# Design review: a minibinder for an Alistipes shahii acyl-CoA dehydrogenase family protein

The target was an acyl-CoA dehydrogenase family protein from Alistipes shahii.

Target sequence: MYEGTSQLQVVAAINAVTKGTFLEQIKTYEAADYAPEMCAVKSKLTDLRVRFEEMVARVETLEKERSGYKDFHARRLVETAGHIIITYLLARQAGESAEYIDSARIYCKLAESKVAEAYNYLMHSDVEDVDLFKKVGQEETIG

Starting binder sequence: QKEKEEIAQIMSFFIRDIAGEIGGDERLLRKVVKAFIPEFKDDPYLTYVIKAAADEILEEIKQ

Folding the sequences together gives this model.
Amino acid sequence: MYEGTSQLQVVAAINAVTKGTFLEQIKTYEAADYAPEMCAVKSKLTDLRVRFEEMVARVETLEKERSGYKDFHARRLVETAGHIIITYLLARQAGESAEYIDSARIYCKLAESKVAEAYNYLMHSDVEDVDLFKKVGQEETIG
Amino acid sequence: QKEKEEIAQIMSFFIRDIAGEIGGDERLLRKVVKAFIPEFKDDPYLTYVIKAAADEILEEIKQ
Repeated sequence: MYEGTSQLQVVAAINAVTKGTFLEQIKTYEAADYAPEMCAVKSKLTDLRVRFEEMVARVETLEKERSGYKDFHARRLVETAGHIIITYLLARQAGESAEYIDSARIYCKLAESKVAEAYNYLMHSDVEDVDLFKKVGQEETIG
Repeated sequence: QKEKEEIAQIMSFFIRDIAGEIGGDERLLRKVVKAFIPEFKDDPYLTYVIKAAADEILEEIKQ
């Protein structure tokens, strides 16, 4: 399992999400000070962190009912955390160089849109979806 | 620390998706990459992984 292949990197990402590694790092960024120009960005990032927490909680709960539910949503969880982290890093750089102010604002809008999409899908999905997608992906015969 | 290594591995996967999400905006991608470097400067492996992924994507965009 820990052989360093591309498949194992995806597994490592899922484990980092479930251990709270991303959330701890996000909370570290959230506790920092940012330039006044980043006030609105920081407010949005706080909202996105709450959504990320809700997504993780649902996955952890339903994983107990159906093994593989966490794997099914792994990319959505990783991308949500990634968008939050990238926006924080740009916001931090905006305090050191003004050229990052608009970049942080632009990326924040992208992050809000993508997180909303992932959040809505994940929060409306259920354990049965794992089996449905496996069936469609594996056995579908055109004709 | 261990947590940073895991985050950097995950972010190397994510960098390709970022390029797709921002429509190949080279300037924004470069700023994202530059924003990561100070976070991982004490881990040369993670810094290399992030830079290598970003360089690969930037080269694809120029095509």

All structures, and all verdicts on whether a substitution helped, hurt or left binding unchanged, were computed rather than measured.

## 1. E3L

The first candidate carried E3L in binder helix 1 and ranked about level with the starting design, which remained the incumbent. The glutamate had rested against target T21, near the like-charged E24. Leucine kept the T21 contact, reached target Q25 and removed the charge, while binder I7 lost T21. The repulsion had apparently cost little.

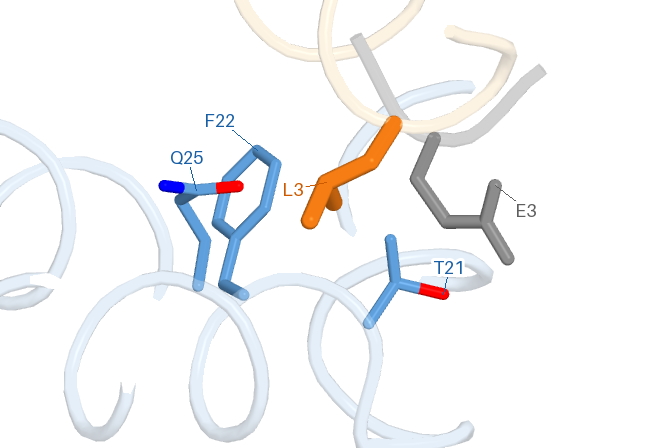
E3L beside target T21, F22 and Q25, with the old side chain in gray, the new one in orange and target residues in blue. In every panel, a dashed line is a polar contact in that particular model; the description keeps to bonds found in a majority of the models.

## 2. E3P/E6L/E21L

Combining E3P/E6L/E21L in helix 1 left predicted binding essentially unchanged, and the incumbent stayed. Proline still met target T21. Binder L6 exchanged a salt bridge with target K19 for contact with A16, and binder L21 lay against target L110 and K114 without the former salt bridge to K114. Nonpolar contact may have offset the lost charge pairs.

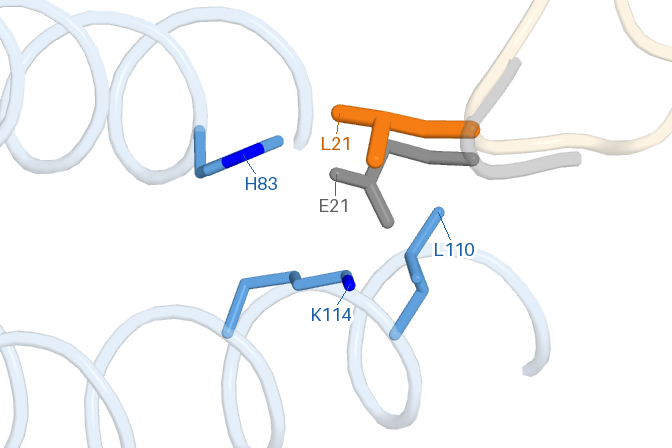
E21L with target H83, L110 and K114.

## 3. E6D/F13H/E39Y

The candidate with E6D/F13H/E39Y ranked far worse and was dropped. In the incumbent, binder E6 had paired with target K19, and binder F13 had covered target Q9 and V10. On helix 2, E39 had hydrogen-bonded to target Y29 and paired with R92. The candidate could not be placed reliably on the target, and no single substitution could be blamed.

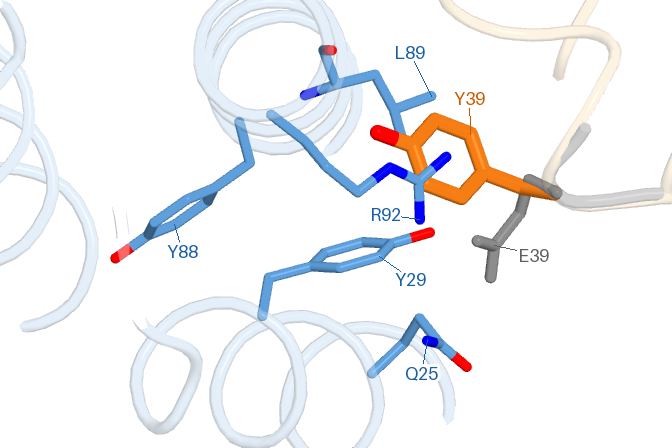
E39Y laid onto the earlier design's pose, with target Y29, L89 and R92.

## 4. E21D/V32I

E21D/V32I, one substitution in each interface helix, was predicted to boost binding and became the incumbent. The shorter aspartate retained target L110 and the salt bridge to K114. Isoleucine met the same target residues as valine: I86, L90 and Y107. Its extra carbon may have filled that hydrophobic patch better, but the unchanged partners did not explain the gain, and neither substitution was tested alone.

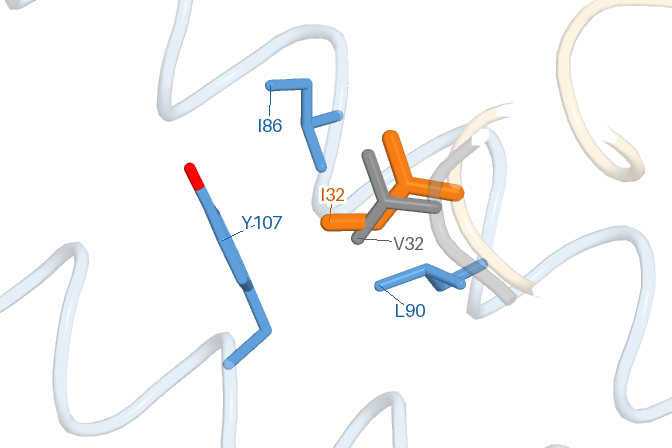
V32I with target I86, L90 and Y107.

## 5. I18A

With I18A in helix 1, the design was more likely to bind, by the model, and the substitution was carried forward. Isoleucine had only grazed target H83, I86 and Y107, whereas alanine settled against Y107 as the binder shifted. Binder F13 gained target V10 and R75, while binder E6 lost its salt bridge to target K19 and binder I7 left target T21 and F22. The smaller side chain plausibly let the helix seat more favorably.

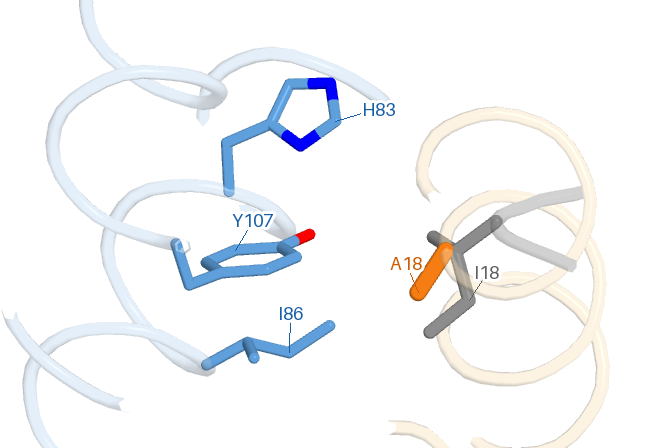
I18A among target H83, I86 and Y107.

## 6. K31R

K31R, in helix 2, made no appreciable difference to the ranking and was not retained. Lysine had touched target E99 and Y100 and hydrogen-bonded to S103 and the E99 backbone. Arginine kept those partners but replaced the backbone bond with a salt bridge to E99, apparently an even exchange.

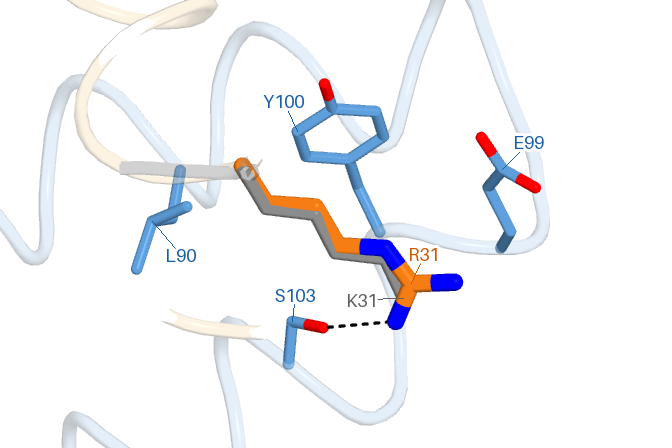
K31R near target E99, Y100 and S103.

## 7. A35N

A35N, in helix 2, was predicted to diminish binding sharply, so the incumbent stood. Alanine had sat against target L89 and L90, with a backbone hydrogen bond to R92. The model found no dependable binding arrangement for the candidate. A larger, polar amide probably fitted poorly where the helix approached these leucines.

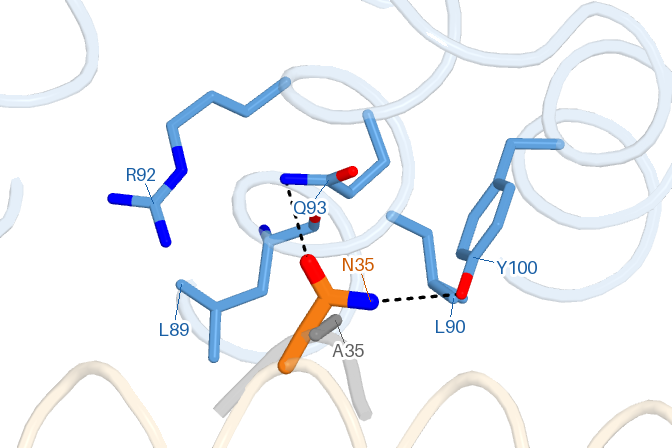
A35N with target L89, L90, R92 and Q93.

## 8. K34Y

The next candidate, K34Y in helix 2, ranked alongside the incumbent and did not replace it. Lysine had just brushed target Y100, and tyrosine made similarly faint contact with target Q93 and Y100. The position seemed too peripheral for an aromatic ring to bury much surface.

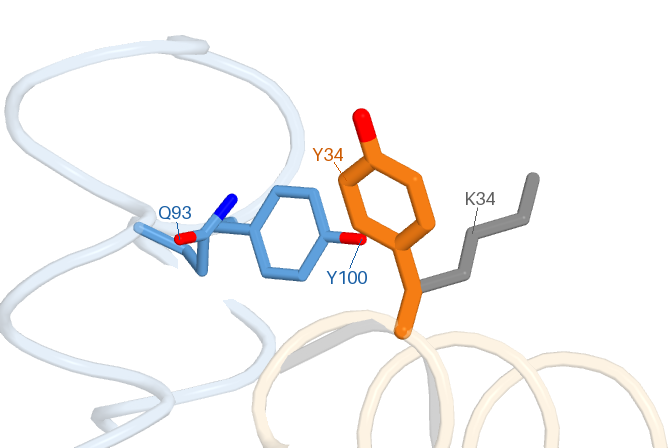
K34Y beside target Q93 and Y100.

## 9. F13Y

Predicted binding held steady with F13Y in helix 1, and phenylalanine was kept. Both rings lay against target Q9, V10, V78 and E79. Tyrosine hydrogen-bonded to target R75 in place of the earlier packing, and also to E79. Those bonds may have only repaid the cost of taking a hydroxyl out of water.

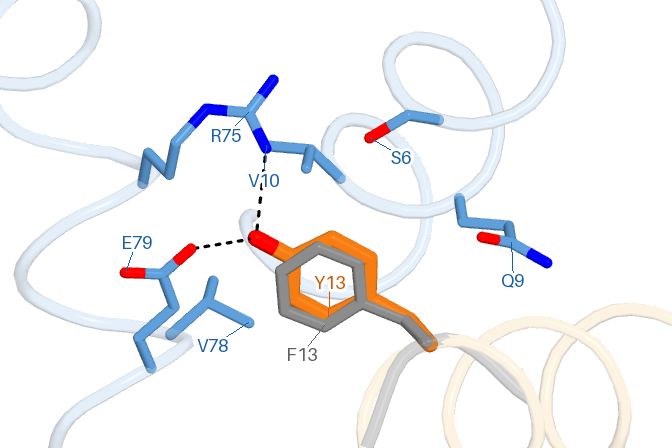
F13Y among target Q9, V10, R75, V78 and E79.

## 10. F13V/A18I/F36V

F13V/A18I/F36V, spanning both interface helices, ranked worse and was set aside. Of the broad target surface under binder F13, valine retained only Q9. Restoring isoleucine at binder position 18 traded target Y107 for I86, while binder V36 held target L89 but lost I86. Despite gains elsewhere, including a salt bridge from binder D17 to target R75, removing two rings and reversing I18A could each have contributed to the decline.

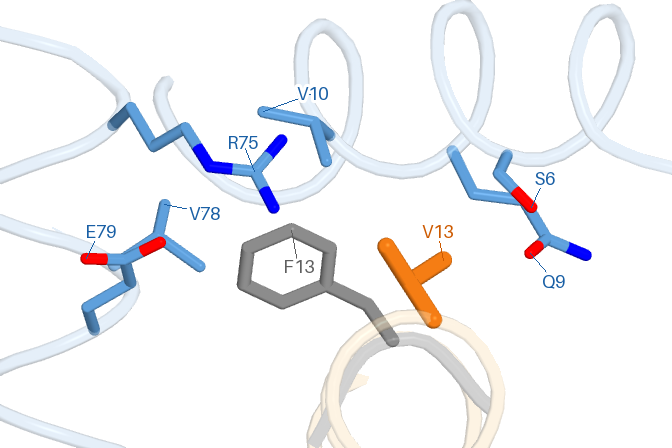
F13V with target Q9, V10, R75, V78 and E79.

## 11. A35D

By the model, A35D made the design far less likely to bind, and alanine stayed. No trustworthy complex emerged to compare with alanine's fit against target L89 and L90. Because neutral asparagine had also fared badly, size or polarity was a likelier cause than negative charge alone.

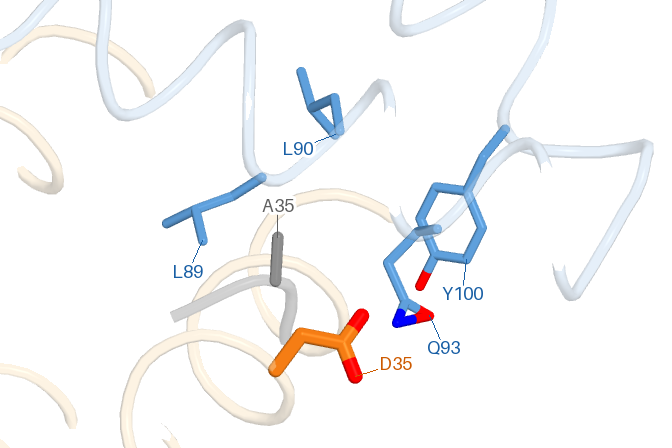
A35D near target L89, L90, Q93 and Y100.

## 12. I10L

I10L, in helix 1, ranked about the same as the incumbent, which was retained. Isoleucine had contacted target A12, A13 and F22, of which leucine kept only F22. Elsewhere, binder I22 gained target L110 and binder F14 lost target I85. Either aliphatic shape appeared adequate beside the target's aromatic ring.

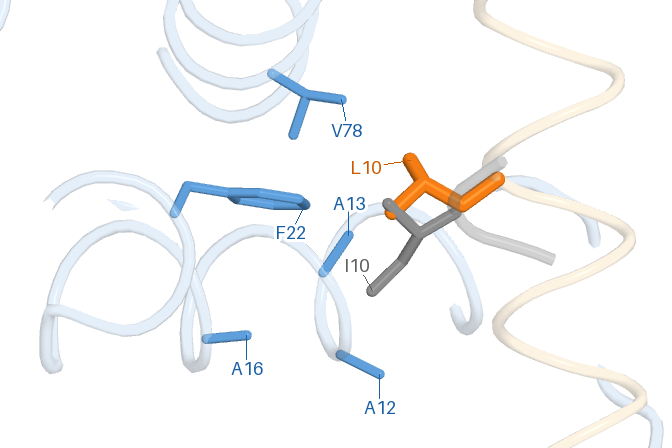
I10L with target A12, A13 and F22.

## 13. E6V

Introducing E6V in helix 1 neither boosted nor diminished predicted binding, and it was not adopted. The glutamate had already lost its salt bridge when the binder shifted, and both it and valine merely skimmed target A12. There was presumably little interaction left to alter.

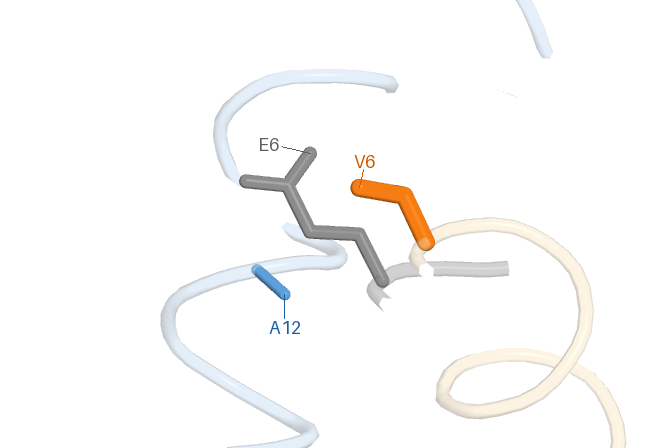
E6V beside target A12.

## 14. E39Q

The ranking scarcely moved with E39Q in helix 2, leaving the incumbent in place. Glutamine preserved the hydrogen bond to target Y29 and the contacts with Y29 and L89, but gave up the salt bridge to R92. That charge pair seemed dispensable, although new contacts, such as binder R16 against target Y2, may have compensated.

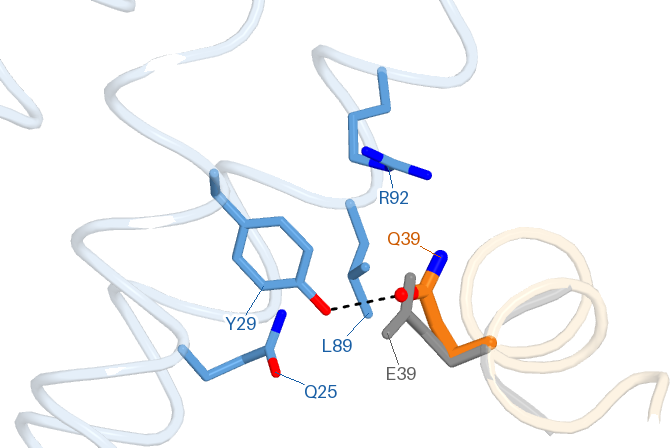
E39Q with target Y29, L89 and R92.

## 15. D17K

D17K, a charge reversal in helix 1, ranked better and gave a new incumbent. Aspartate had pressed against target E79, bringing two negative charges together. Lysine kept the contact and formed a salt bridge instead, so replacing repulsion with attraction was the likely benefit. Binder E56 also picked up target M1, while binder F13 lost target R75.

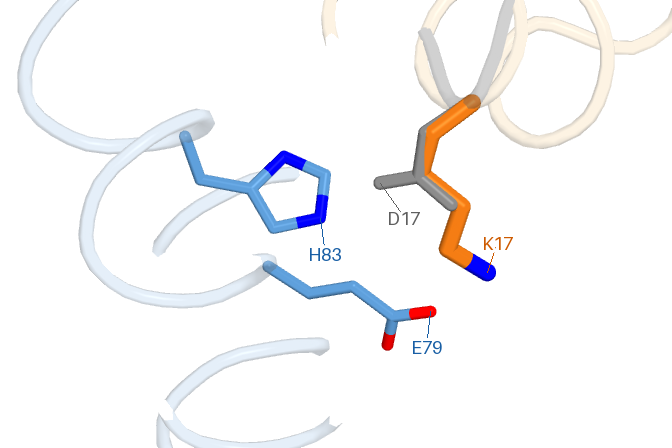
D17K near target E79 and H83.

## 16. F14Y

In helix 1, F14Y was predicted to diminish binding and was not carried forward. Phenylalanine had nestled among target F22, V78, G82 and I85. Tyrosine added a hydrogen bond to the V78 backbone but lost I85. Further along the helix, binder A18 lost target Y107, and binder D21 lost target L110 and a hydrogen bond to H83. Accommodating the hydroxyl may have disturbed the seating of the helix.

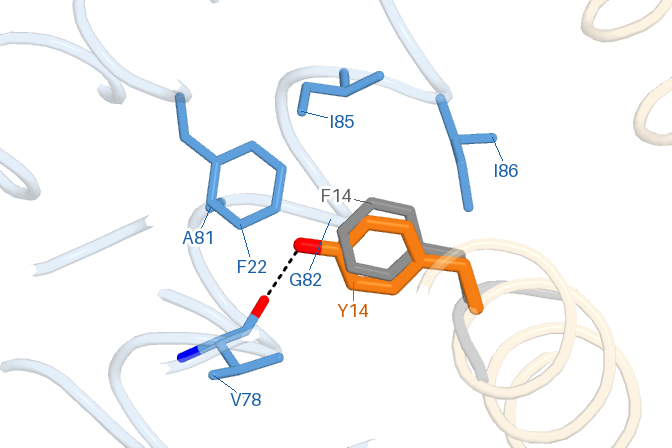
F14Y among target F22, V78, G82 and I85.

## 17. I10L

I10L, now in a binder carrying D17K, ranked on a par with the incumbent, and isoleucine remained. Both side chains met target A13 and F22, though binder F14 lost target I85 and binder E56 lost target M1. The result again suggested that the position of the branch mattered little.

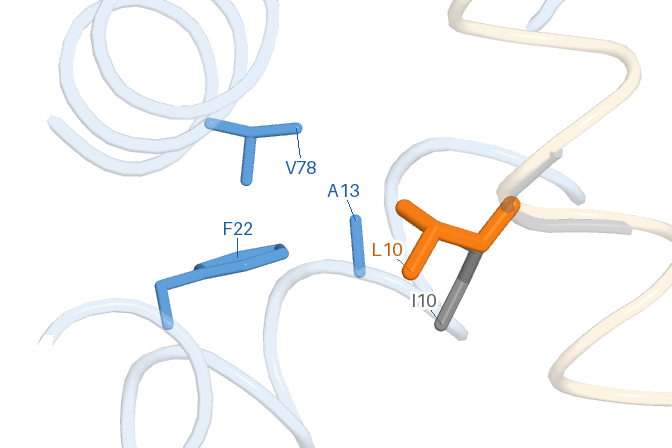
I10L beside target A13, F22 and V78.

## 18. F14W/L28M/P38Q

F14W/L28M/P38Q made binding more likely, by the model, and this candidate became the incumbent. In helix 1, tryptophan kept target F22, G82 and I85, added A81 and hydrogen-bonded to the V78 backbone. Unlike tyrosine, it made that bond without giving up I85.

In helix 2, methionine extended leucine's contact with target S103 to I106 and Y107. Glutamine rested on target Q93, which proline had hardly reached. Fuller packing probably outweighed losses that included the salt bridge from binder K17 to target E79, but the credit could not be divided among the substitutions.

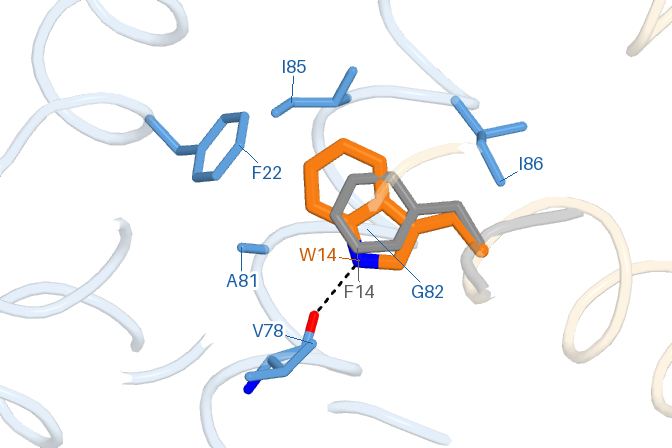
F14W with target F22, V78, A81, G82 and I85.

## The final design

Candidate 18 was the best overall, carrying F14W/D17K/I18A/E21D/L28M/V32I/P38Q. It ranked far better than the starting design, and its interface was predicted with confidence.

Final binder sequence: QKEKEEIAQIMSFWIRKAAGDIGGDERMLRKIVKAFIQEFKDDPYLTYVIKAAADEILEEIKQ

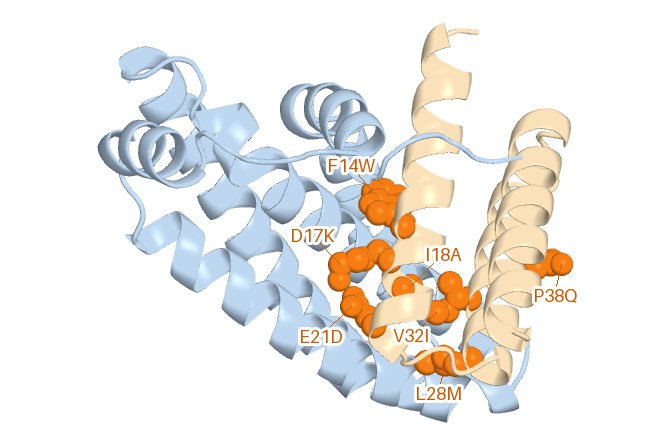
The final complex, with the target in pale blue, the binder in pale orange and side chains that differ from the start as orange spheres.

## What this target wanted from a binder

On binder helix 1, the predictions favored isoleucine or leucine at position 10 against target F22, and phenylalanine or tyrosine at 13 across target Q9, V10, V78 and E79. The best design had tryptophan at 14 over target A81, G82 and I85. Two preferences rested on single substitutions: a small alanine at 18 facing target Y107, and lysine over aspartate at 17 beside target E79. Since the final design lacked the E79 salt bridge, avoiding repulsion may have mattered most there. Binder D21 supplied an acidic partner for target K114.

On helix 2, the favored design set hydrophobic M28, I32, A35 and F36 along the target surface formed by I86, L89, L90, I106 and Y107. Polar residues bordered them: lysine or arginine at 31 for target E99 and S103, glutamine at 38 for target Q93, and glutamate or glutamine at 39 for target Y29. Binder W14, D21, M28, I32 and Q38 were supported only in combinations, and single substitutions at 3, 6 and 34 had little effect.

The predictions argued against asparagine or aspartate at binder position 35, tyrosine at 14 and the bulk of isoleucine at 18. They also disfavored both combinations that put a smaller residue at 13, although the accompanying substitutions may have been responsible.